Designing a nanobody against methylmalonyl-CoA epimerase

The target is methylmalonyl-CoA epimerase from candidate-phyla bacteria, an enzyme that interconverts the two epimers of methylmalonyl-CoA. The sequence used may be just one domain of the protein.

Target sequence: MKLHHVGIAVQDMERALAPFRMLGLQESERGTMDNLAISMVQAGESRLEFLQPLGQGPVQRFLERRGAGIHHLAFATPDIEAALDRLKQQGAELIDKRPHRGFGGHLVAFIHPRSFAGLLVELVEVKQEGGSAIESETET

The site spans helices, strands and loops. It offers nonpolar side chains such as Pro58, Ile95 and Phe110, basic ones such as Arg61 and Arg65, and polar loop residues such as Asp34, Asn35 and Gln56. The binder is a 115-residue nanobody with three binding loops, CDR1 to CDR3, numbered sequentially along the chain rather than by an antibody scheme.

Starting design: EVQLVESGGGLVQTGDSLRLSCAASGSIFMADYMAWFRQAPGKQRELVARVYWFWDTDYADFAKVRFTISRDTAKQTVYLQMSSLRPEDTAVYYCAVSKNDTEYWGQGTQVTVSS

Backbone model:
Amino acid sequence: MKLHHVGIAVQDMERALAPFRMLGLQESERGTMDNLAISMVQAGESRLEFLQPLGQGPVQRFLERRGAGIHHLAFATPDIEAALDRLKQQGAELIDKRPHRGFGGHLVAFIHPRSFAGLLVELVEVKQEGGSAIESETET
Amino acid sequence: EVQLVESGGGLVQTGDSLRLSCAASGSIFMADYMAWFRQAPGKQRELVARVYWFWDTDYADFAKVRFTISRDTAKQTVYLQMSSLRPEDTAVYYCAVSKNDTEYWGQGTQVTVSS
Repeated sequence: MKLHHVGIAVQDMERALAPFRMLGLQESERGTMDNLAISMVQAGESRLEFLQPLGQGPVQRFLERRGAGIHHLAFATPDIEAALDRLKQQGAELIDKRPHRGFGGHLVAFIHPRSFAGLLVELVEVKQEGGSAIESETET
Repeated sequence: EVQLVESGGGLVQTGDSLRLSCAASGSIFMADYMAWFRQAPGKQRELVARVYWFWDTDYADFAKVRFTISRDTAKQTVYLQMSSLRPEDTAVYYCAVSKNDTEYWGQGTQVTVSS
């Protein structure tokens, strides 16, 4: 699996983005979903996902308890249901037993931090369909 | 748009156990918490227990030892396991979900504990 993005909880989107513009990193996408303002910043083959809560929810709870910082790591898989089944068989504790539509329309699911050394891990389904690129990561 | 249905209430004797269930319809993905509240006749509704999205929990002092909240994410269901029940636990028990600054409530399930 490849690292798809790093989710970062922030209090103020514009204050958070400014230092990354100083690194020459550009916002590629912005939107809202589920009481969150979300900005994606391309960083090589991976992305930074900035999350500013607009109201109550898990990201607001994270900010209250931990302050601003890295909220989660997300890994790309071509088949999220197969990946979840393998993790469950290996004893991982799933937060989401079934995938849901996330920002950008990808199917996503979270794994409990107890299974990943205290890190919140997300799986993101990225399917490879026809077209020109075949460089997607595949695991057997 | 979230709808909640409680079940598992009933009449029991002091010392008995009950498990309450609350099933959610509609999406609760990234909900802040699911919770159980109770309201006895003539009293204000009070928190019993709450489970957050990451499975952190809060309990009222009266519930800490005797009650356990848990969830089954595949079924979108939250449970309250109640043990060592006492007559003062007699109340209507309500399920709640908080998502996107909206609290959703079930209709309640009656728990009656006789001596």

All structures and binding outcomes here are computed, and none is measured. Each variant is made from the best design so far, called the template, and compared with it. Changes always refer to binder residues.

What does Lys99His in CDR3 do to predicted binding?

Result: It is reduced. Lys99 only grazes the target's Asp34, and the histidine variant cannot be placed reliably on the target. A long, positive side chain may suit that acidic neighbour better, though so faint a contact explains little.

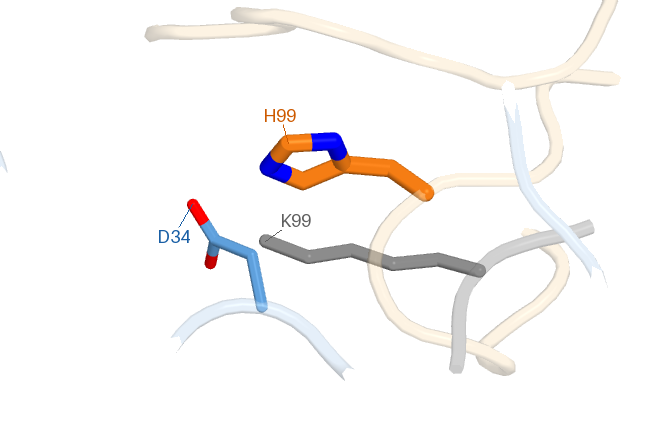
Lys99His near the target's Asp34, with the old side chain gray, the new one orange and target residues blue. Only one of the repeated predictions is pictured each time, with dashes for its possible hydrogen bonds; the text goes by what most predictions agree on, which may be fewer bonds.

How does Tyr52Gln in CDR2 fare?

Result: The variant ranks worse. Tyr52 rests against the target's Arg61, whereas glutamine leaves the binding position uncertain. Aromatic rings pair well with arginine's flat, charged tip, and glutamine probably offers a poorer surface.

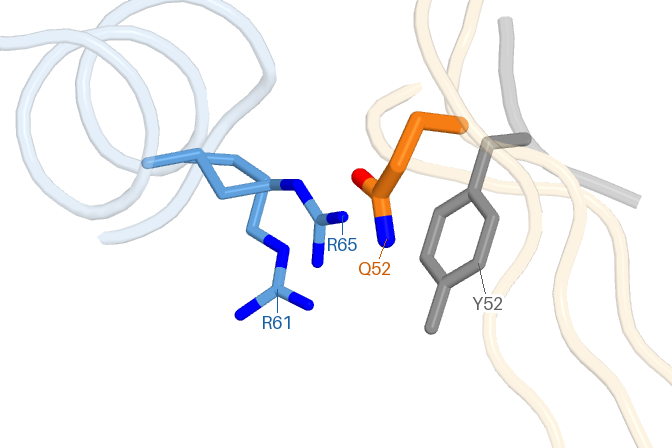
Tyr52Gln with the target's Arg61 and Arg65.

What follows from Asp56Gly, also in CDR2?

Result: The nanobody is predicted to bind more weakly. Asp56 forms a salt bridge with the target's Arg65. Glycine cannot supply that charge and may also loosen the loop, and no dependable complex emerges.

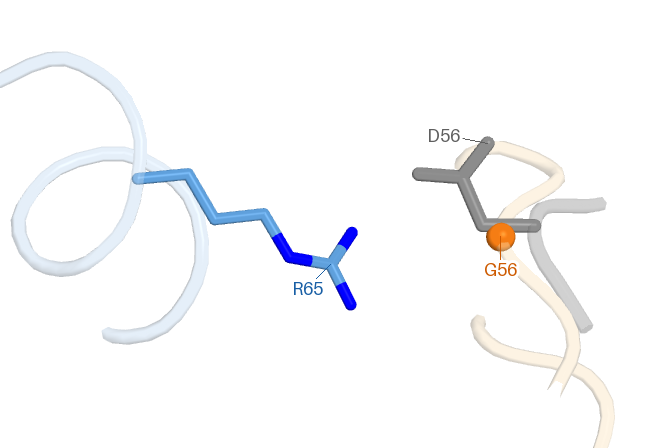
Asp56Gly laid onto the template's pose, beside the target's Arg65.

What is the effect of Asp101Lys in CDR3?

Result: Predicted binding is reduced. Asp101 hydrogen-bonds to the target's Asn35 and the backbone of Gln56, and lies against Gly55 and Gln56. With lysine the docking is unresolved, plausibly because a long, positive hydrogen-bond donor cannot replace a short, negative acceptor.

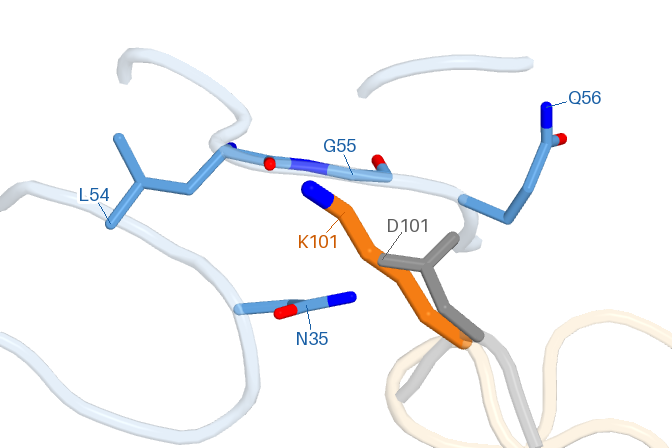
Asp101Lys laid onto the template's pose, with the target's Asn35, Leu54, Gly55 and Gln56.

How does Asp101Asn compare with the template?

Result: It ranks worse and has no trustworthy placement. Asparagine is about the size of aspartate but is neutral and trades an acceptor oxygen for a donor group. Taken with lysine, this suggests that the target's Asn35 and Gln56 favor the carboxylate itself.

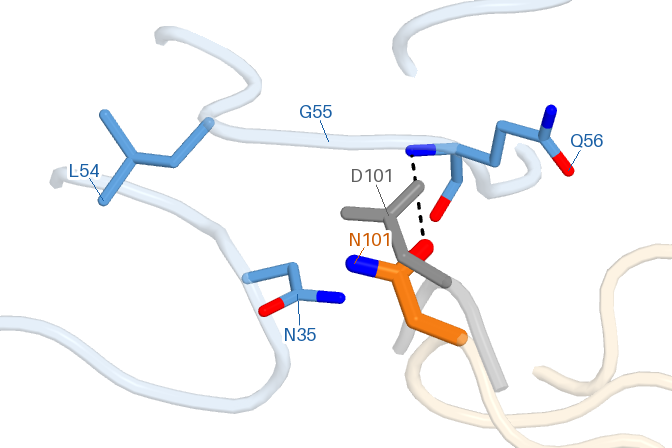
Asp101Asn with the target's Asn35, Leu54, Gly55 and Gln56.

What happens with Met30Gly in CDR1?

Result: Weaker binding is predicted. Met30 makes a nonpolar contact with the target's Pro58. Glycine has no side chain to cover that ring, which may be why the variant finds no clear position.

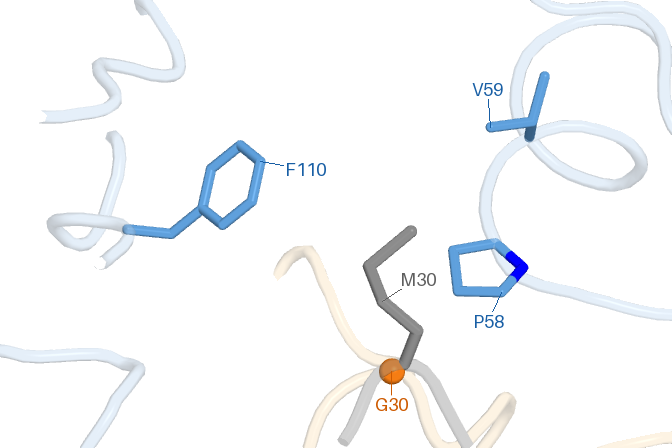
Met30Gly with the target's Pro58, Val59 and Phe110.

Where does Trp55Gly in CDR2 rank?

Result: It ranks worse than the template. Trp55 lies against the target's Glu93 and His112, while the glycine variant's arrangement is uncertain. Removing the broad indole ring likely costs both contact surface and loop stability.

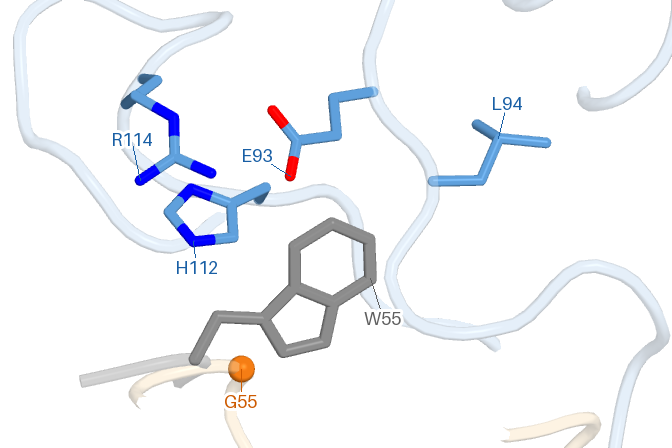
Trp55Gly with the target's Glu93, Leu94, His112 and Arg114.

What does Tyr52Asn do in CDR2?

Result: Predicted binding is reduced, and the complex cannot be modelled with confidence. Like glutamine, asparagine is polar but has no ring to lay against the target's Arg61, so polarity alone seems insufficient. The starting design remains the template.

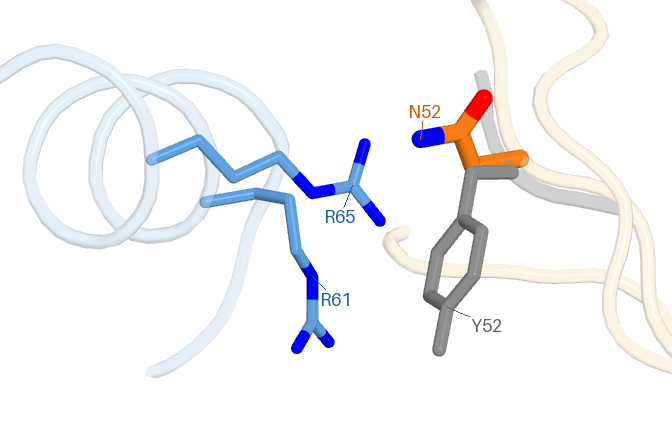
Tyr52Asn laid onto the template's pose, with the target's Arg61 and Arg65.

How does Phe29Tyr in CDR1 fare?

Result: The variant is predicted to bind more tightly and becomes the template. Phe29 touches the target's Asp96, His100 and Phe110, while tyrosine keeps only His100. Elsewhere, the binder's Phe54 gains the target's Pro113, and the binder's Trp55 exchanges His112 for Phe62 and Arg66. The benefit may come from this resettling of CDR2, since the contacts at position 29 do not explain it.

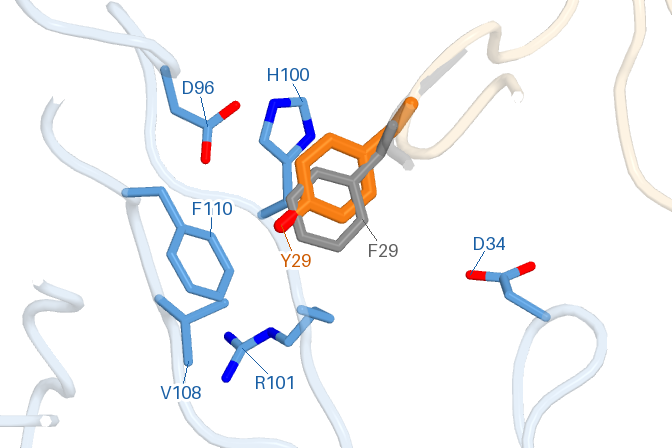
Phe29Tyr with the target's Asp34, Asp96, His100, Arg101, Val108 and Phe110.

What does Met30Gly do on the template carrying Tyr29?

Result: It ranks far worse. Here too Met30 leans on the target's Pro58, and glycine yields no reliable complex. The need for this side chain appears to hold with either aromatic residue next door.

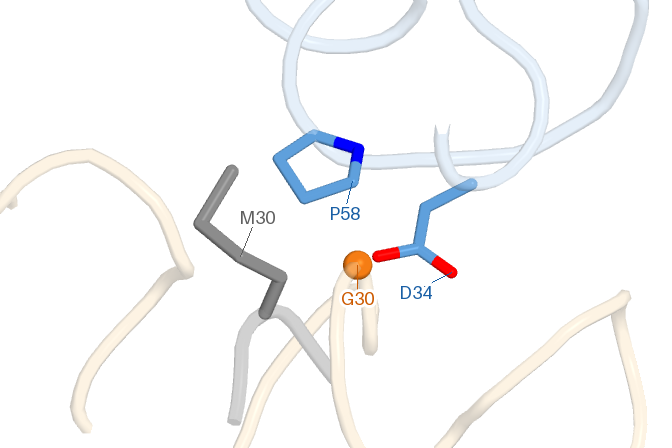
Met30Gly with the target's Asp34 and Pro58.

And what of Met30Val?

Result: Predicted binding is greatly reduced, with the placement again in doubt. Valine is nonpolar but short and branched near the backbone. With the glycine results, this suggests that covering the target's Pro58 takes methionine's reach and flexibility.

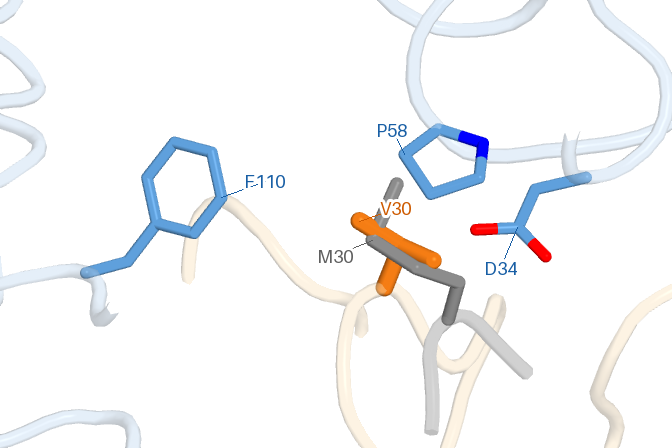
Met30Val with the target's Asp34, Pro58 and Phe110.

What is the outcome of Tyr52Phe in CDR2?

Result: The variant ranks worse. Phenylalanine still meets the target's Arg61, but neighbouring contacts shift. The binder's Trp53 loses the target's Phe110 and Leu120, and the binder's Phe54 leaves Pro113 for Pro58 and His71. Across the replacements at position 52, the ring seems to sustain a defined complex, while tyrosine's hydroxyl may help seat the loop.

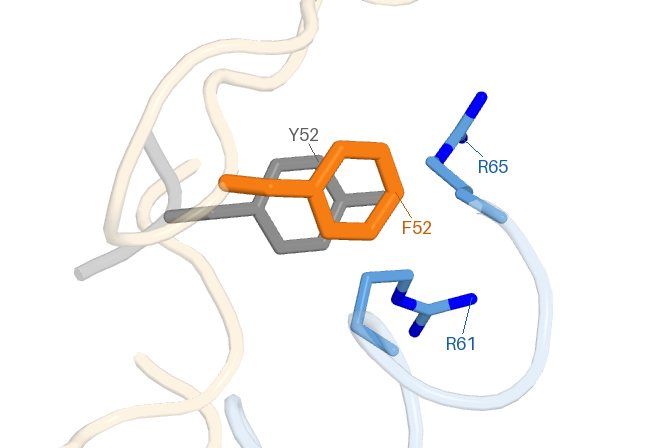
Tyr52Phe with the target's Arg61 and Arg65.

How does Asn100Asp in CDR3 affect the design?

Result: Predicted binding is improved, and the change is carried forward. Asn100 sits against the target's Asp34 and Asn35, whereas aspartate merely brushes Asn35 and Gln56. The binder's Met30 picks up Asp34, and the binder's Asp101 gains contact with Gln56 but loses its hydrogen bond to Asn35. These mixed shifts give no clear reason for the gain.

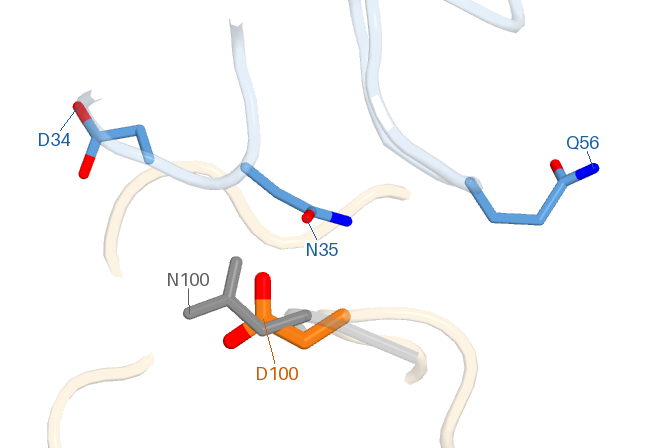
Asn100Asp with the target's Asp34, Asn35 and Gln56.

What happens when Tyr29Phe in CDR1 and Phe54Leu in CDR2 are made together?

Result: The pair ranks better and enters the template. Where Tyr29 meets only the target's His100, the restored phenylalanine also reaches Asp34, Asp96, Val108 and Phe110. Leu54 keeps the backbone hydrogen bond to the target's His112 and the contact with Pro113, but gives up Phe54's packing against Ile95, His112 and Leu120.

Meanwhile the binder's Met30 moves from the target's Asp34 to Phe110, and the binder's Trp55 trades Arg61 and Phe62 for Glu93 and Ile95. A smaller residue at 54 may let both loops settle differently, but neither change is tested alone on this template, so neither can take the credit.

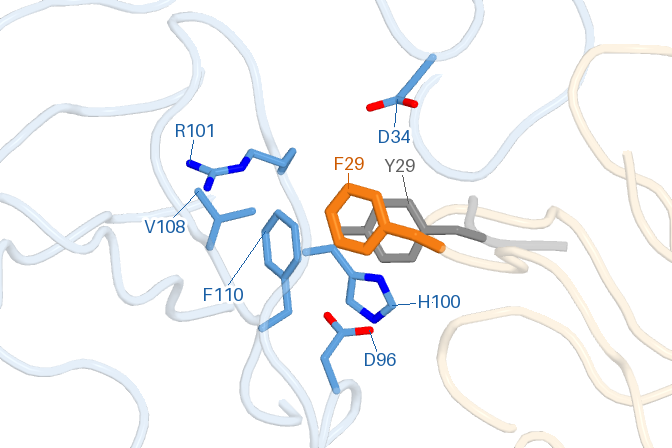
Tyr29Phe with the target's Asp34, Asp96, His100, Arg101, Val108 and Phe110.

What does Ser27Asn in CDR1 do?

Result: Tighter binding is predicted, and the change is kept. Serine and asparagine both make only glancing contact with the target's His100, so the contacts leave the improvement unexplained.

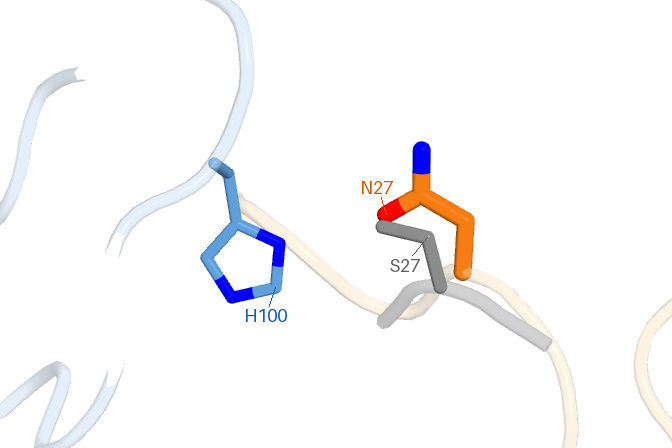
Ser27Asn beside the target's His100.

That variant is the best design overall. It ranks far better than the start and has a confidently predicted interface. It carries Ser27Asn, Phe54Leu and Asn100Asp, with position 29 back at phenylalanine.

Final design: EVQLVESGGGLVQTGDSLRLSCAASGNIFMADYMAWFRQAPGKQRELVARVYWLWDTDYADFAKVRFTISRDTAKQTVYLQMSSLRPEDTAVYYCAVSKDDTEYWGQGTQVTVSS

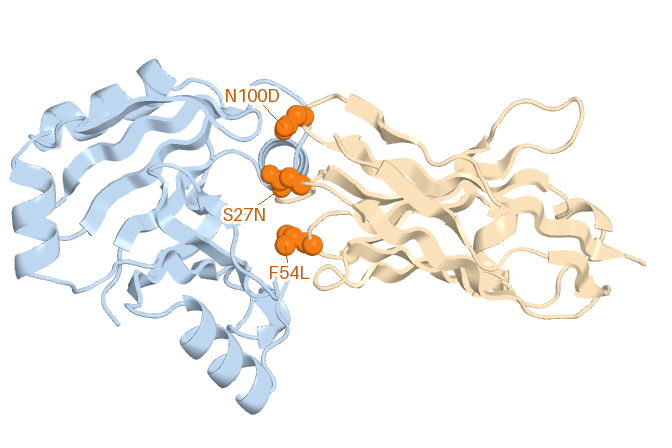
The whole final complex, with the target pale blue, the binder pale orange and side chains that differ from the start as orange spheres.

For this target, the predictions favor a core of large nonpolar binder side chains. Phe29 lies against the target's His100, Val108 and Phe110, and Met30 covers Pro58 and Phe110. The binder's Trp53, never varied, meets Pro58, Ile95, Phe110 and Leu120, while its Trp55 spans Glu93 to Ile95, His112 and Arg114. Position 29 accepts either aromatic residue tried, and leucine at 54 is favored in combination with Phe29.

Around that core, the predictions favor binder Tyr52 and the unvaried Asp32 at the target's Arg61, binder Asp56 at Arg65, and binder Asp101 at Asn35 and the Gln56 backbone. They also prefer Asn27 and Asp100 in the binder, for unclear reasons, especially as Asp100 ends up near the like charge of the target's Asp34. They disfavor shortening Met30, putting glycine at 55 or 56, taking the ring or hydroxyl from Tyr52, swapping Lys99 for histidine, and neutralizing or reversing the charge of Asp101.